Nanobody substitutions against archaeal prefoldin subunit beta

Target, prefoldin subunit beta from Archaea: MEKISKELQEKIQHLQILEQNLQNLLMQKQAFQFELNETENALAEVKKTKEDIFKLVGSIMLKASKEEIEQELSQKKDILSLRTKSIEKQESQIREATEKLREEVLKKIK

Starting nanobody: QVQLVESGGGLVQAGGSLRLSCAASGSISSFSSMGWYRQAPGKQRELVAAISFGGRTKYADSVKGRFTLSRDNAKNTVYLQMNSLKPEDTAVYYCNVISFFQYWGQGTQVTVSS

Here is the predicted structure of the unmutated complex.
């Protein structure tokens, strides 16, 4: 009885891996949410402005079509929303697996 | 497809400086954000600095005042100027771009000796 059983050690290691994966997903979700917020703000500004829109291409300012910019931002918004929902689904799955495994580990310790 | 090439890592003494660069290529939206993350041995990957396509920057508290993130739109390149480096800054630094997906570079090692 000098050490925890091999089965319990493997469960503890798996729990650590799941927790690391969860933290990576949360970091990714924060990054996509940051980008989605910036994209939504830009789209709102483009929709309400009546002034000419200019796009920086390298060091050159070029007049841009409002319709083209709106389309690009709207497409990006939709894709980022889908990516965020996908991450949330993965997060929910990992949280469920982590909780189940944590309960198994706690039972064997007691 | 977006490809990220990091450079500028290496070994430096505490108090020294390094400049990391990340050149992005491929299908990058004009409205993409770029940044840097780092991961030290035995620790989780953490945000170091990010710059939105509108120019707004975000820095980790541990690097504020020492690191400066900038971008060169003509080269699709982001730079991280790292000054007053500490041994705690030792990590693999990963470039990150958020366009239609979140893209990562291969990482570049930064080692700060005491």
């Amino acid at each position: 009885m000098e050490k925890i059983s091999k089965e319990l050690q493997e469960k503890i290691q798996h729990l650590q891996i799941l927790e690391q994966n969860l933290q990576n997903l949360l970091m990714q979700k924060q990054a996509f949410q940051f980008e989605l917020n910036e994209t939504e703000n830009a789209l709102a500004e483009v929709k309400k402005t009546k002034e000419d829109i200019f796009k920086l291409v390298g060091s050159i300012m070029l007049k841009a079509s409002k319709e083209e910019i709106e389309q690009e931002l709207s497409q990006k918004k939709d894709i980022l929303s889908l990516r965020t929902k996908s991450i949330e689904k993965q997060e929910s799955q990992i949280r469920e697996a982590t909780e189940k495994l944590r309960e198994e580990v706690l039972k064997k310790i007691k | 497809q977006v490809q990220l090439v990091e450079s500028g890592g290496g070994l430096v003494q505490a108090g020294g400086s390094l400049r990391l660069s990340c050149a992005a290529s491929g299908s990058i939206s004009s409205f993409s954000s770029m940044g840097w993350y780092r991961q030290a041995p035995g620790k989780q990957r953490e945000l170091v600095a990010a710059i939105s396509f509108g120019g707004r920057t975000k820095y980790a508290d541990s690097v504020k005042g020492r690191f400066t993130l900038s971008r060169d739109n003509a080269k699709n390149t982001v730079y991280l100027q790292m000054n007053s480096l500490k041994p705690e800054d030792t990590a693999v630094y990963y470039c990150n771009v958020i366009s239609f997906f979140q893209y990562w570079g291969q990482g570049t090692q930064v080692t700060v000796s005491s």

The site is mostly helical. The target offers hydrophobic side chains such as Met27, Phe32 and Phe34, acidic Glu35 and Glu38, and basic Lys76 and Arg83. All three nanobody loops (CDR1 to CDR3) and part of the framework meet it.

Every structure and outcome here is predicted, and none rests on a binding measurement. Each mutant is built from and compared with the reference, the best design so far. Numbering is sequential along each chain and follows no antibody scheme. Residues belong to the nanobody unless marked as the target's.

1. What does p.Met34Lys/p.Ile98Val do? Met34 in CDR1 has no steady contact, while Ile98 in CDR3 rests on target Ala31, Phe32 and Glu35. Result: The mutant ranks about level, and the starting design stays the reference. Lys34 makes no lasting contact either, and the smaller Val98 reaches the same partners, which may explain the tie.

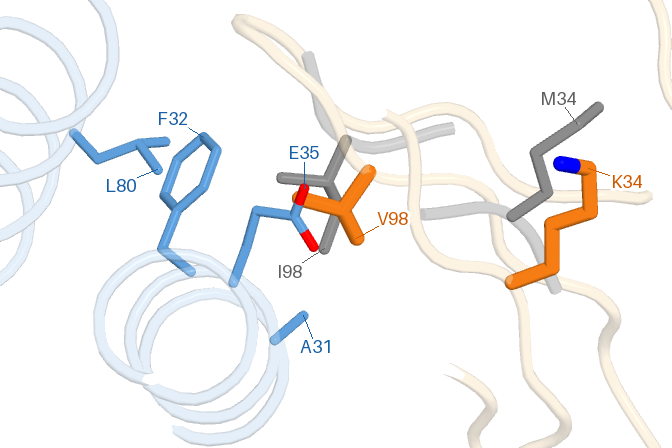
Substitutions p.Met34Lys/p.Ile98Val are shown with old side chains gray, new ones orange, and target Ala31, Phe32, Glu35 and Leu80 blue. Dashes in these pictures mark polar contacts in a single prediction; some don't hold up in repeat predictions, and the text doesn't count them.

2. How does p.Ser33Thr/p.Gln102Ser fare? Ser33 in CDR1 hydrogen-bonds to target Glu35 through both backbone and side chain, and Gln102 in CDR3 touches target Gln28. Result: It ranks lower. No reliable binding pose emerges, so contacts cannot show which substitution is responsible.

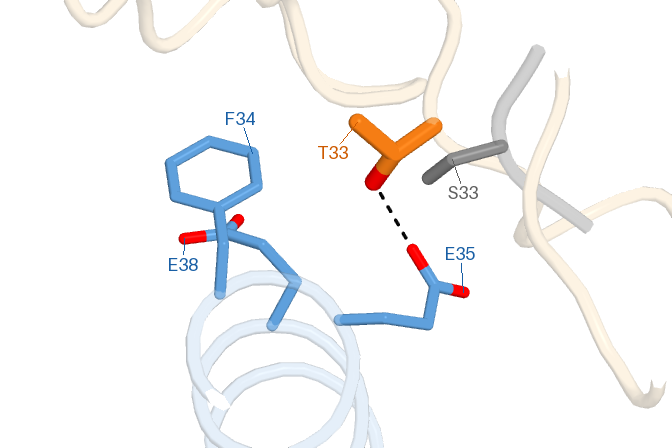
Substitution p.Ser33Thr appears beside target Phe34, Glu35 and Glu38.

3. What follows from p.Phe31Tyr/p.Ser52Val? Phe31 in CDR1 lies against target Ile69, Glu72 and Leu73, and Ser52 in CDR2 hydrogen-bonds to target Glu38. Result: The pair is expected to reduce affinity. Its placement is uncertain, though valine's lack of a hydroxyl for that bond could contribute.

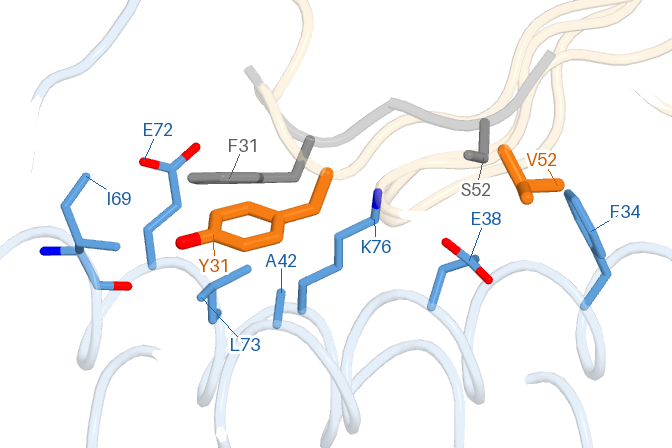
Overlaid on the earlier pose, p.Phe31Tyr/p.Ser52Val appears with target Phe34, Glu38, Ile69 and Leu73.

4. What about p.Ser33Arg/p.Arg56Phe? Ser33 bonds to target Glu35, while Arg56 in CDR2 touches target Phe34 and forms a salt bridge with target Glu38. Result: This mutant comes out behind in the prediction, without a dependable pose. Arginine may crowd position 33, and phenylalanine cannot form a salt bridge.

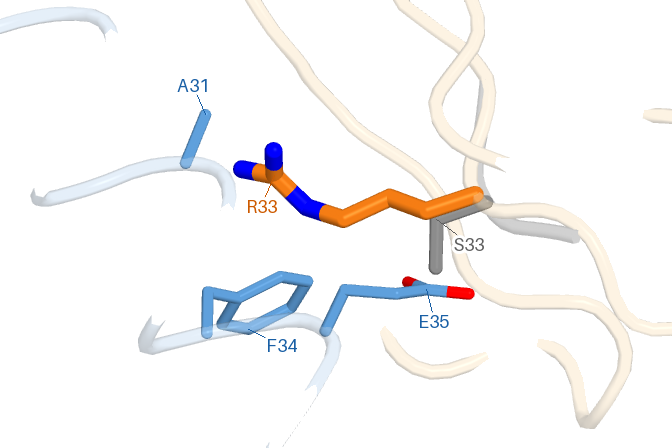
Overlaid on the earlier pose, p.Ser33Arg appears with target Ala31, Phe34 and Glu35.

5. How does p.Ile98Val/p.Phe100Asp compare? Ile98 contacts target Ala31, Phe32 and Glu35, and Phe100 in CDR3 leans on target Lys76 and Ile79. Result: It ranks higher and becomes the reference. Val98 retains its partners, while Asp100 keeps target Ile79 and a backbone hydrogen bond to target Arg83. An acid plausibly suits this basic patch, although no salt bridge appears and neither substitution is tested alone.

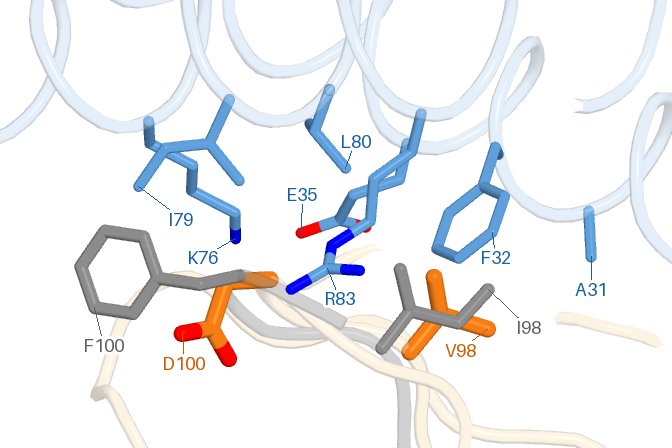
Target Ala31, Phe32, Lys76, Ile79 and Arg83 accompany p.Ile98Val/p.Phe100Asp.

6. What happens with p.Ser99Arg/p.Asp100Ser? Ser99 in CDR3 only brushes target Phe32, Glu35, Lys76 and Leu80, and Asp100 meets target Ile79 and Arg83. Result: The modelled interaction gets much weaker, and the pose is unresolved. Removing an acid and adding a base near the target's positive residues may be unfavorable.

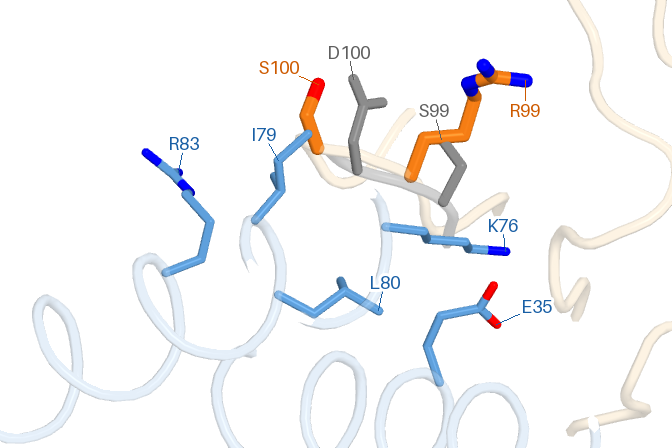
Target Glu35, Lys76, Ile79 and Arg83 are drawn with p.Ser99Arg/p.Asp100Ser.

7. Where does p.Phe31Ile/p.Ser33Gly rank? Phe31 contacts target Ile69, Glu72, Leu73 and Lys76, while Ser33 touches target Phe34 and bonds to target Glu35. Result: It ranks far lower, with no trustworthy placement. The loss of an aromatic ring, a bonding hydroxyl or both may be the cause.

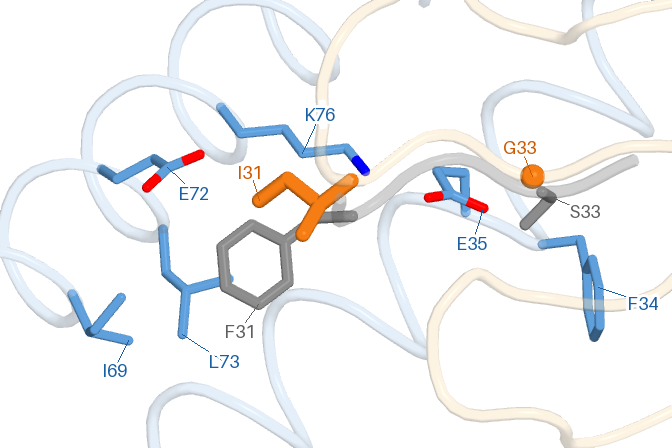
Substitutions p.Phe31Ile/p.Ser33Gly appear with target Phe34, Glu35, Ile69 and Leu73.

8. What comes of p.Val98Ile/p.Gln102Ser? Val98 sits on target Ala31, Phe32 and Glu35, while Gln102 touches target Phe32 and bonds to the backbone of target Gln28. Result: The pair is expected to reduce affinity sharply. No clear pose forms, but serine may be too short to replace glutamine here.

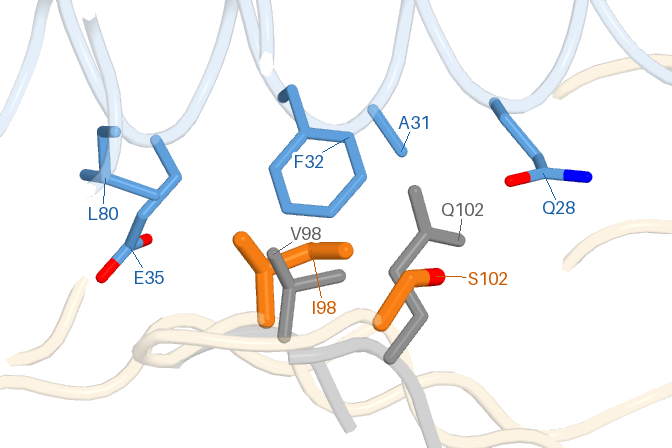
Target Gln28, Ala31, Phe32 and Glu35 accompany p.Val98Ile/p.Gln102Ser.

9. What does p.Ser52Tyr/p.Gln102Tyr change? Ser52 hydrogen-bonds to target Glu38, and Gln102 to the backbone of target Gln28. Result: The mutant comes out behind in the prediction. Tyr52 lies on target Phe34 and Glu38, and Tyr102 on target Gln28, Ala31 and Phe32. Both hydrogen bonds vanish, as does the Ser33 backbone bond to target Glu35, suggesting that bulk does not compensate for polar contacts.

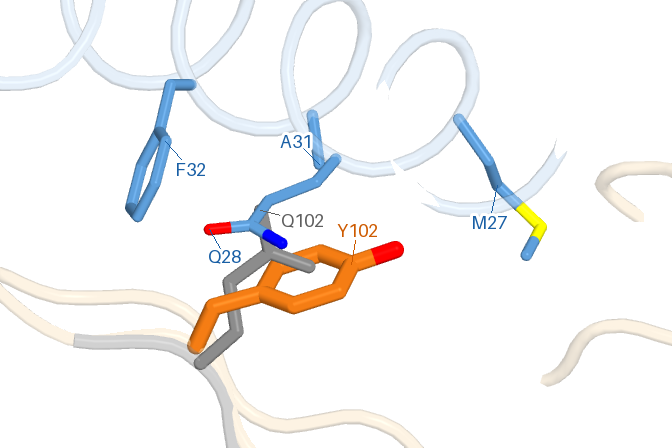
Substitution p.Gln102Tyr is shown with target Met27, Gln28, Ala31 and Phe32.

10. How does p.Arg56Gln/p.Ser99Arg fare? Arg56 pairs with target Glu38, and Ser99 makes only glancing contacts. Result: The ranking is essentially unchanged, and the reference stays. Gln56 touches target Glu38 without a salt bridge, and Arg99 grazes target Phe32 and Leu80. Arginine can evidently fit at 99, hinting that losing Asp100 matters in mutant 6.

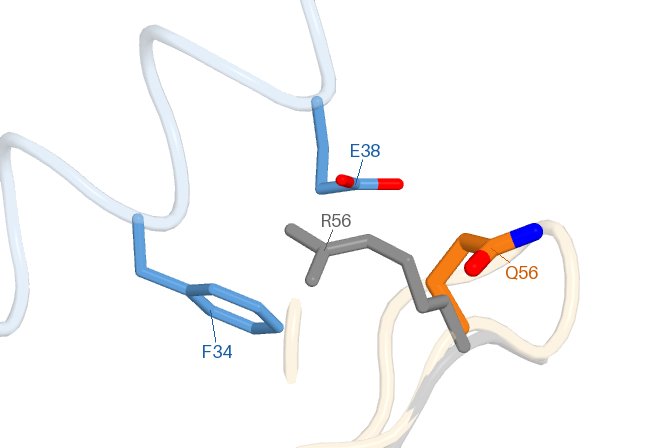
Substitution p.Arg56Gln appears beside target Phe34 and Glu38.

11. What about p.Arg56Tyr/p.Asp100Asn/p.Phe101Tyr? Arg56 pairs with target Glu38, Asp100 meets target Ile79 and Arg83, and Phe101 in CDR3 skims target Phe32 and Arg83. Result: The modelled interaction gets weaker. With the pose in doubt, losing two charges that complement the target is only a possible explanation.

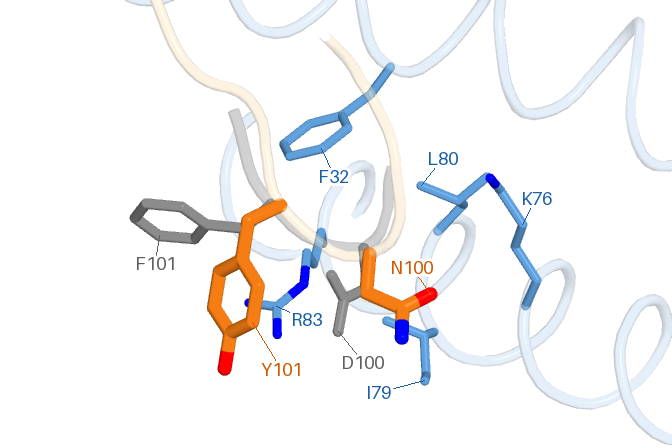
Target Phe32, Lys76, Ile79 and Arg83 are drawn with p.Asp100Asn/p.Phe101Tyr.

12. What follows from p.Ser33Thr/p.Lys58Gln/p.Phe101Arg? Ser33 bonds to target Glu35, Lys58 in CDR2 rests on target Phe34, and Phe101 skims target Phe32 and Arg83. Result: The mutant comes out far ahead in the prediction and becomes the reference. Each new residue repeats its predecessor's contacts, while Gln102 loses target Gln28. The contacts do not explain the gain.

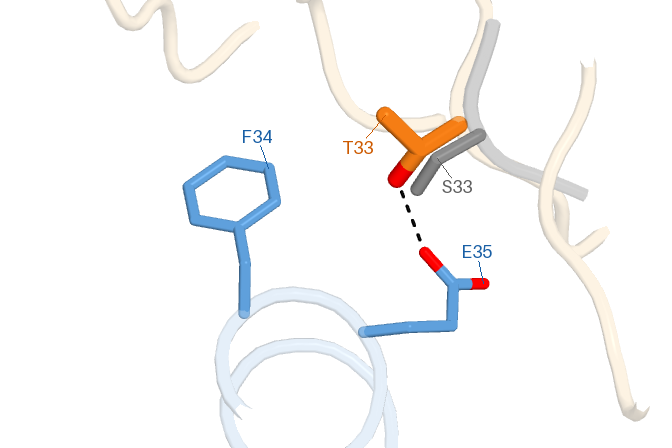
Substitution p.Ser33Thr is shown with target Phe34 and Glu35.

13. How does p.Ser29Glu/p.Ser30Asn/p.Arg101Thr compare? In CDR1, Ser29 brushes target Glu72 and Ser30 brushes target Lys55 and Leu56, while Arg101 grazes target Phe32 and Arg83. Result: It ranks lower. Glu29 forms a salt bridge with target Arg83, but Asn30 and Thr101 make only light contact. Phe31 leaves target Ile69 and Glu72, so a shifted pose may cost more than the bridge earns.

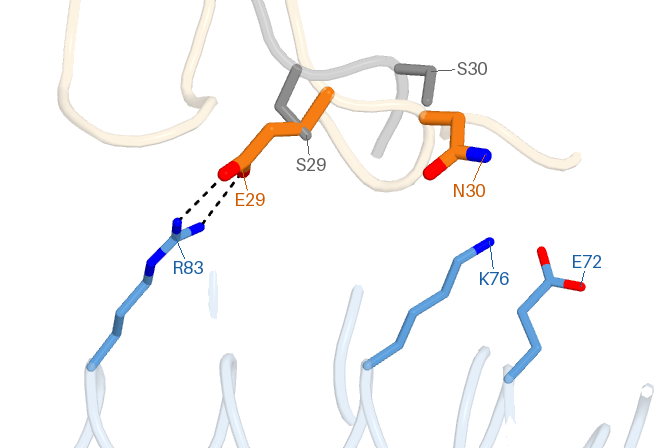
With the old binder overlaid on the new pose, p.Ser29Glu/p.Ser30Asn appears near target Glu72, Lys76 and Arg83.

14. What does p.Ser32Gly/p.Thr33Ser do? Ser32 in CDR1 lightly touches target Glu35 and Lys76, and Thr33 bonds to target Glu35. Result: The prediction is about even, so the reference stays. Gly32 remains marginal and Ser33 preserves the bonding, although Phe31 loses some packing. Either small hydroxyl residue seems adequate at 33.

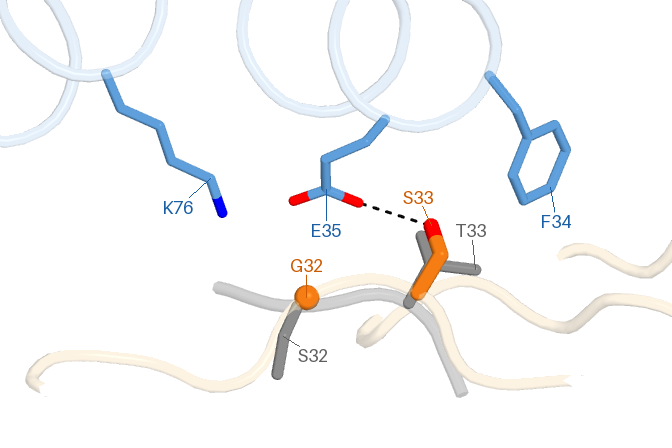
Target Phe34, Glu35 and Lys76 accompany p.Ser32Gly/p.Thr33Ser.

15. What happens with p.Ser30Trp/p.Gly54Arg? Ser30 just reaches target Lys55 and Leu56, and Gly54 in CDR2 has no stable partner. Result: The pair is expected to enhance affinity and is carried into the reference. Trp30 covers target Lys55, Leu56 and Ile69 and hydrogen-bonds to target Glu72. Arg54 forms a salt bridge with target Glu38 and touches target Ala42, while Phe31 shifts toward target Glu35, Glu38 and Thr39. Both substitutions plausibly help by engaging underused surface.

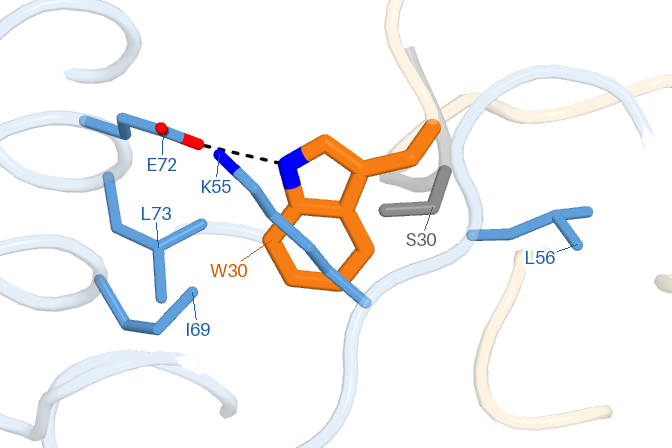
Substitution p.Ser30Trp appears with target Lys55, Leu56, Ile69 and Glu72.

16. Where does p.Arg56Asn/p.Val98Ile rank? Arg56 now touches target Phe34, bonds to target Asn37 and pairs with target Glu38, while Val98 contacts target Ala31, Phe32 and Glu35. Result: It ranks lower. Ile98 keeps those partners, but Asn56 reaches only target Glu38, with a hydrogen bond replacing the salt bridge. Its shorter reach may contribute, as may lost Phe31 packing.

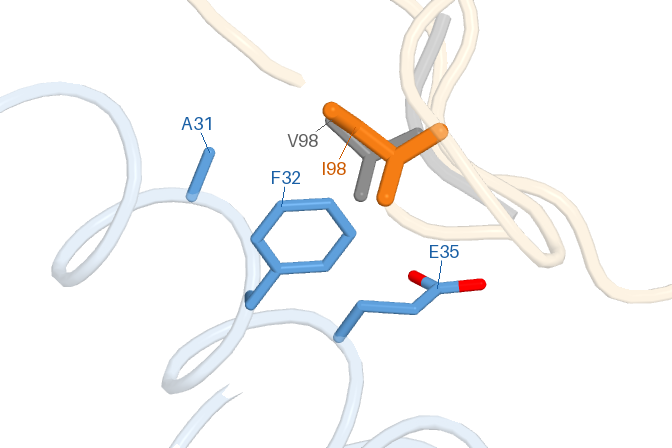
Target Ala31, Phe32 and Glu35 are drawn with p.Val98Ile.

17. What comes of p.Phe31Gln/p.Arg56Tyr? Phe31 sits among target Glu35, Glu38, Thr39, Ala42, Leu73 and Lys76, and Arg56 engages target Phe34, Asn37 and Glu38. Result: The mutant falls far behind in the prediction and cannot be placed reliably. Losing the well-packed ring and the salt bridge together is a likely reason.

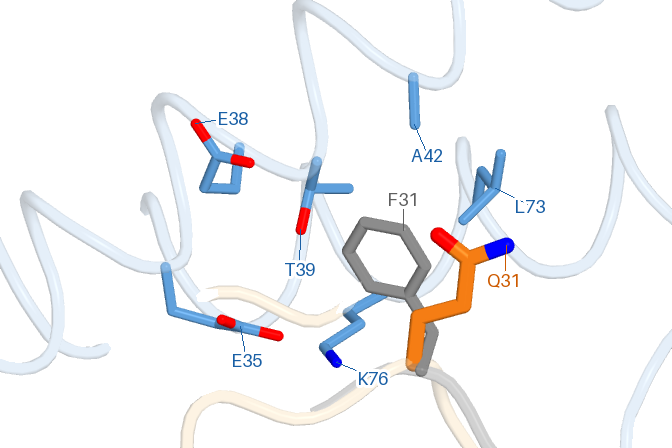
Overlaid on the earlier pose, p.Phe31Gln appears with target Glu35, Thr39, Ala42 and Leu73.

18. How does p.Trp30Tyr/p.Phe31Arg/p.Thr33Met fare? Trp30 covers target Lys55, Leu56 and Ile69, Phe31 has neighbors including target Leu73 and Lys76, and Thr33 bonds to target Glu35. Result: The modelled interaction gets far weaker, with no settled pose. Arginine may suit the Phe31 niche poorly, though the three effects cannot be separated.

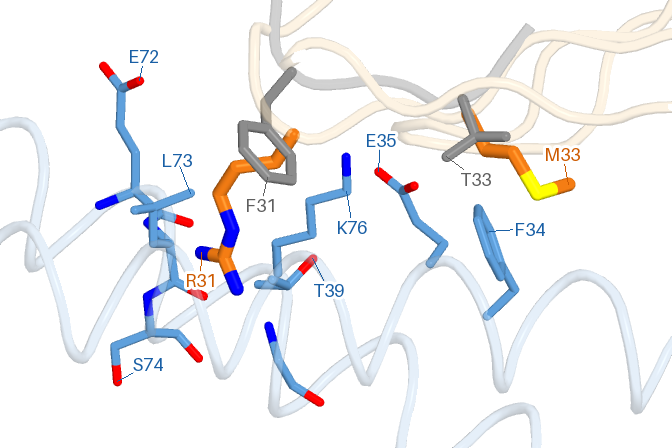
Overlaid on the earlier pose, p.Phe31Arg/p.Thr33Met appears with target Phe34, Glu35, Leu73 and Lys76.

19. What does p.Thr33Met/p.Arg56Asn/p.Gln102Thr change? Thr33 bonds to target Glu35, Arg56 engages target Phe34, Asn37 and Glu38, and Gln102 rests on target Phe32. Result: It ranks far lower. Met33 contacts target Ala31, Phe34 and Glu35 but lacks the side-chain hydrogen bond. Asn56 bonds to target Glu38 without a salt bridge, and Thr102 scarcely reaches target Phe32. These losses probably add up.

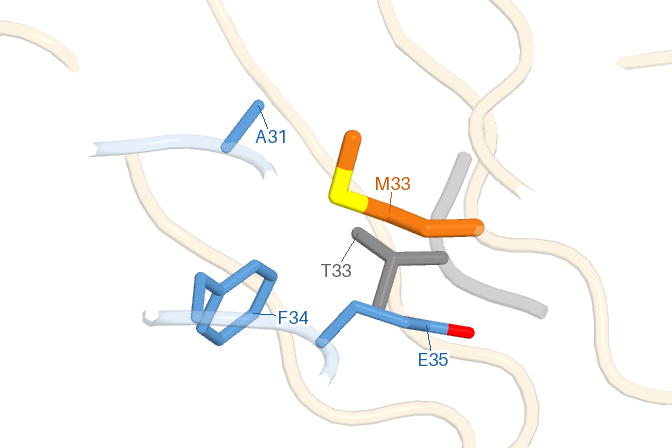
Substitution p.Thr33Met is shown with target Ala31, Phe34 and Glu35.

The best design overall is mutant 15, which carries p.Ser30Trp/p.Ser33Thr/p.Gly54Arg/p.Lys58Gln/p.Ile98Val/p.Phe100Asp/p.Phe101Arg. It ranks far higher than the start, and its interface is predicted with confidence.

Final nanobody: QVQLVESGGGLVQAGGSLRLSCAASGSISWFSTMGWYRQAPGKQRELVAAISFRGRTQYADSVKGRFTLSRDNAKNTVYLQMNSLKPEDTAVYYCNVVSDRQYWGQGTQVTVSS

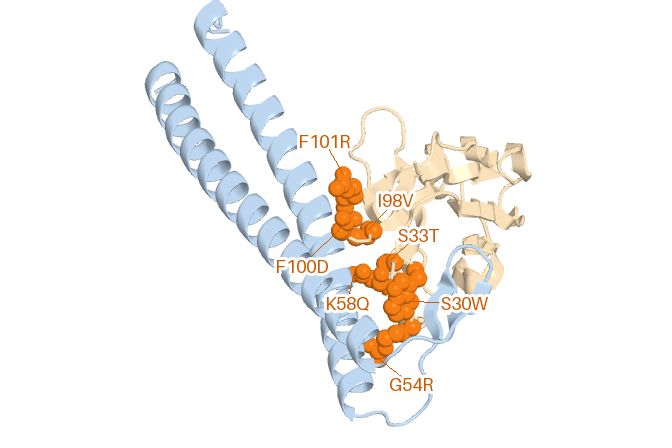
The final complex shows the target in pale blue, the nanobody in pale orange, and side chains that differ from the start as orange spheres.

What does this target want from a binder? In CDR1, the predictions favor the aromatic pair Trp30 and Phe31, plus a small hydroxyl residue at 33 for target Glu35. In CDR2, they favor Ser52, Arg54 and Arg56 gathered around target Glu38, although glutamine at 56 is tolerated in one pairing. In CDR3, they favor compact Val98, acidic Asp100 near target Arg83, and Gln102 against target Phe32. Gln58 and Arg101 arrive with a large gain, but their roles are unclear, and Arg101 lies near the like charge of target Arg83. Framework Tyr37, Arg45 and Trp104 cover target Met27 and are never varied.

Mutants fare worse in the predictions when they replace Phe31 or Asp100, put a long side chain at 33, exchange Ser52 for something larger, shorten Gln102, or place asparagine or an aromatic residue at 56. Because all the substitutions come in combinations, each single-position preference remains an inference.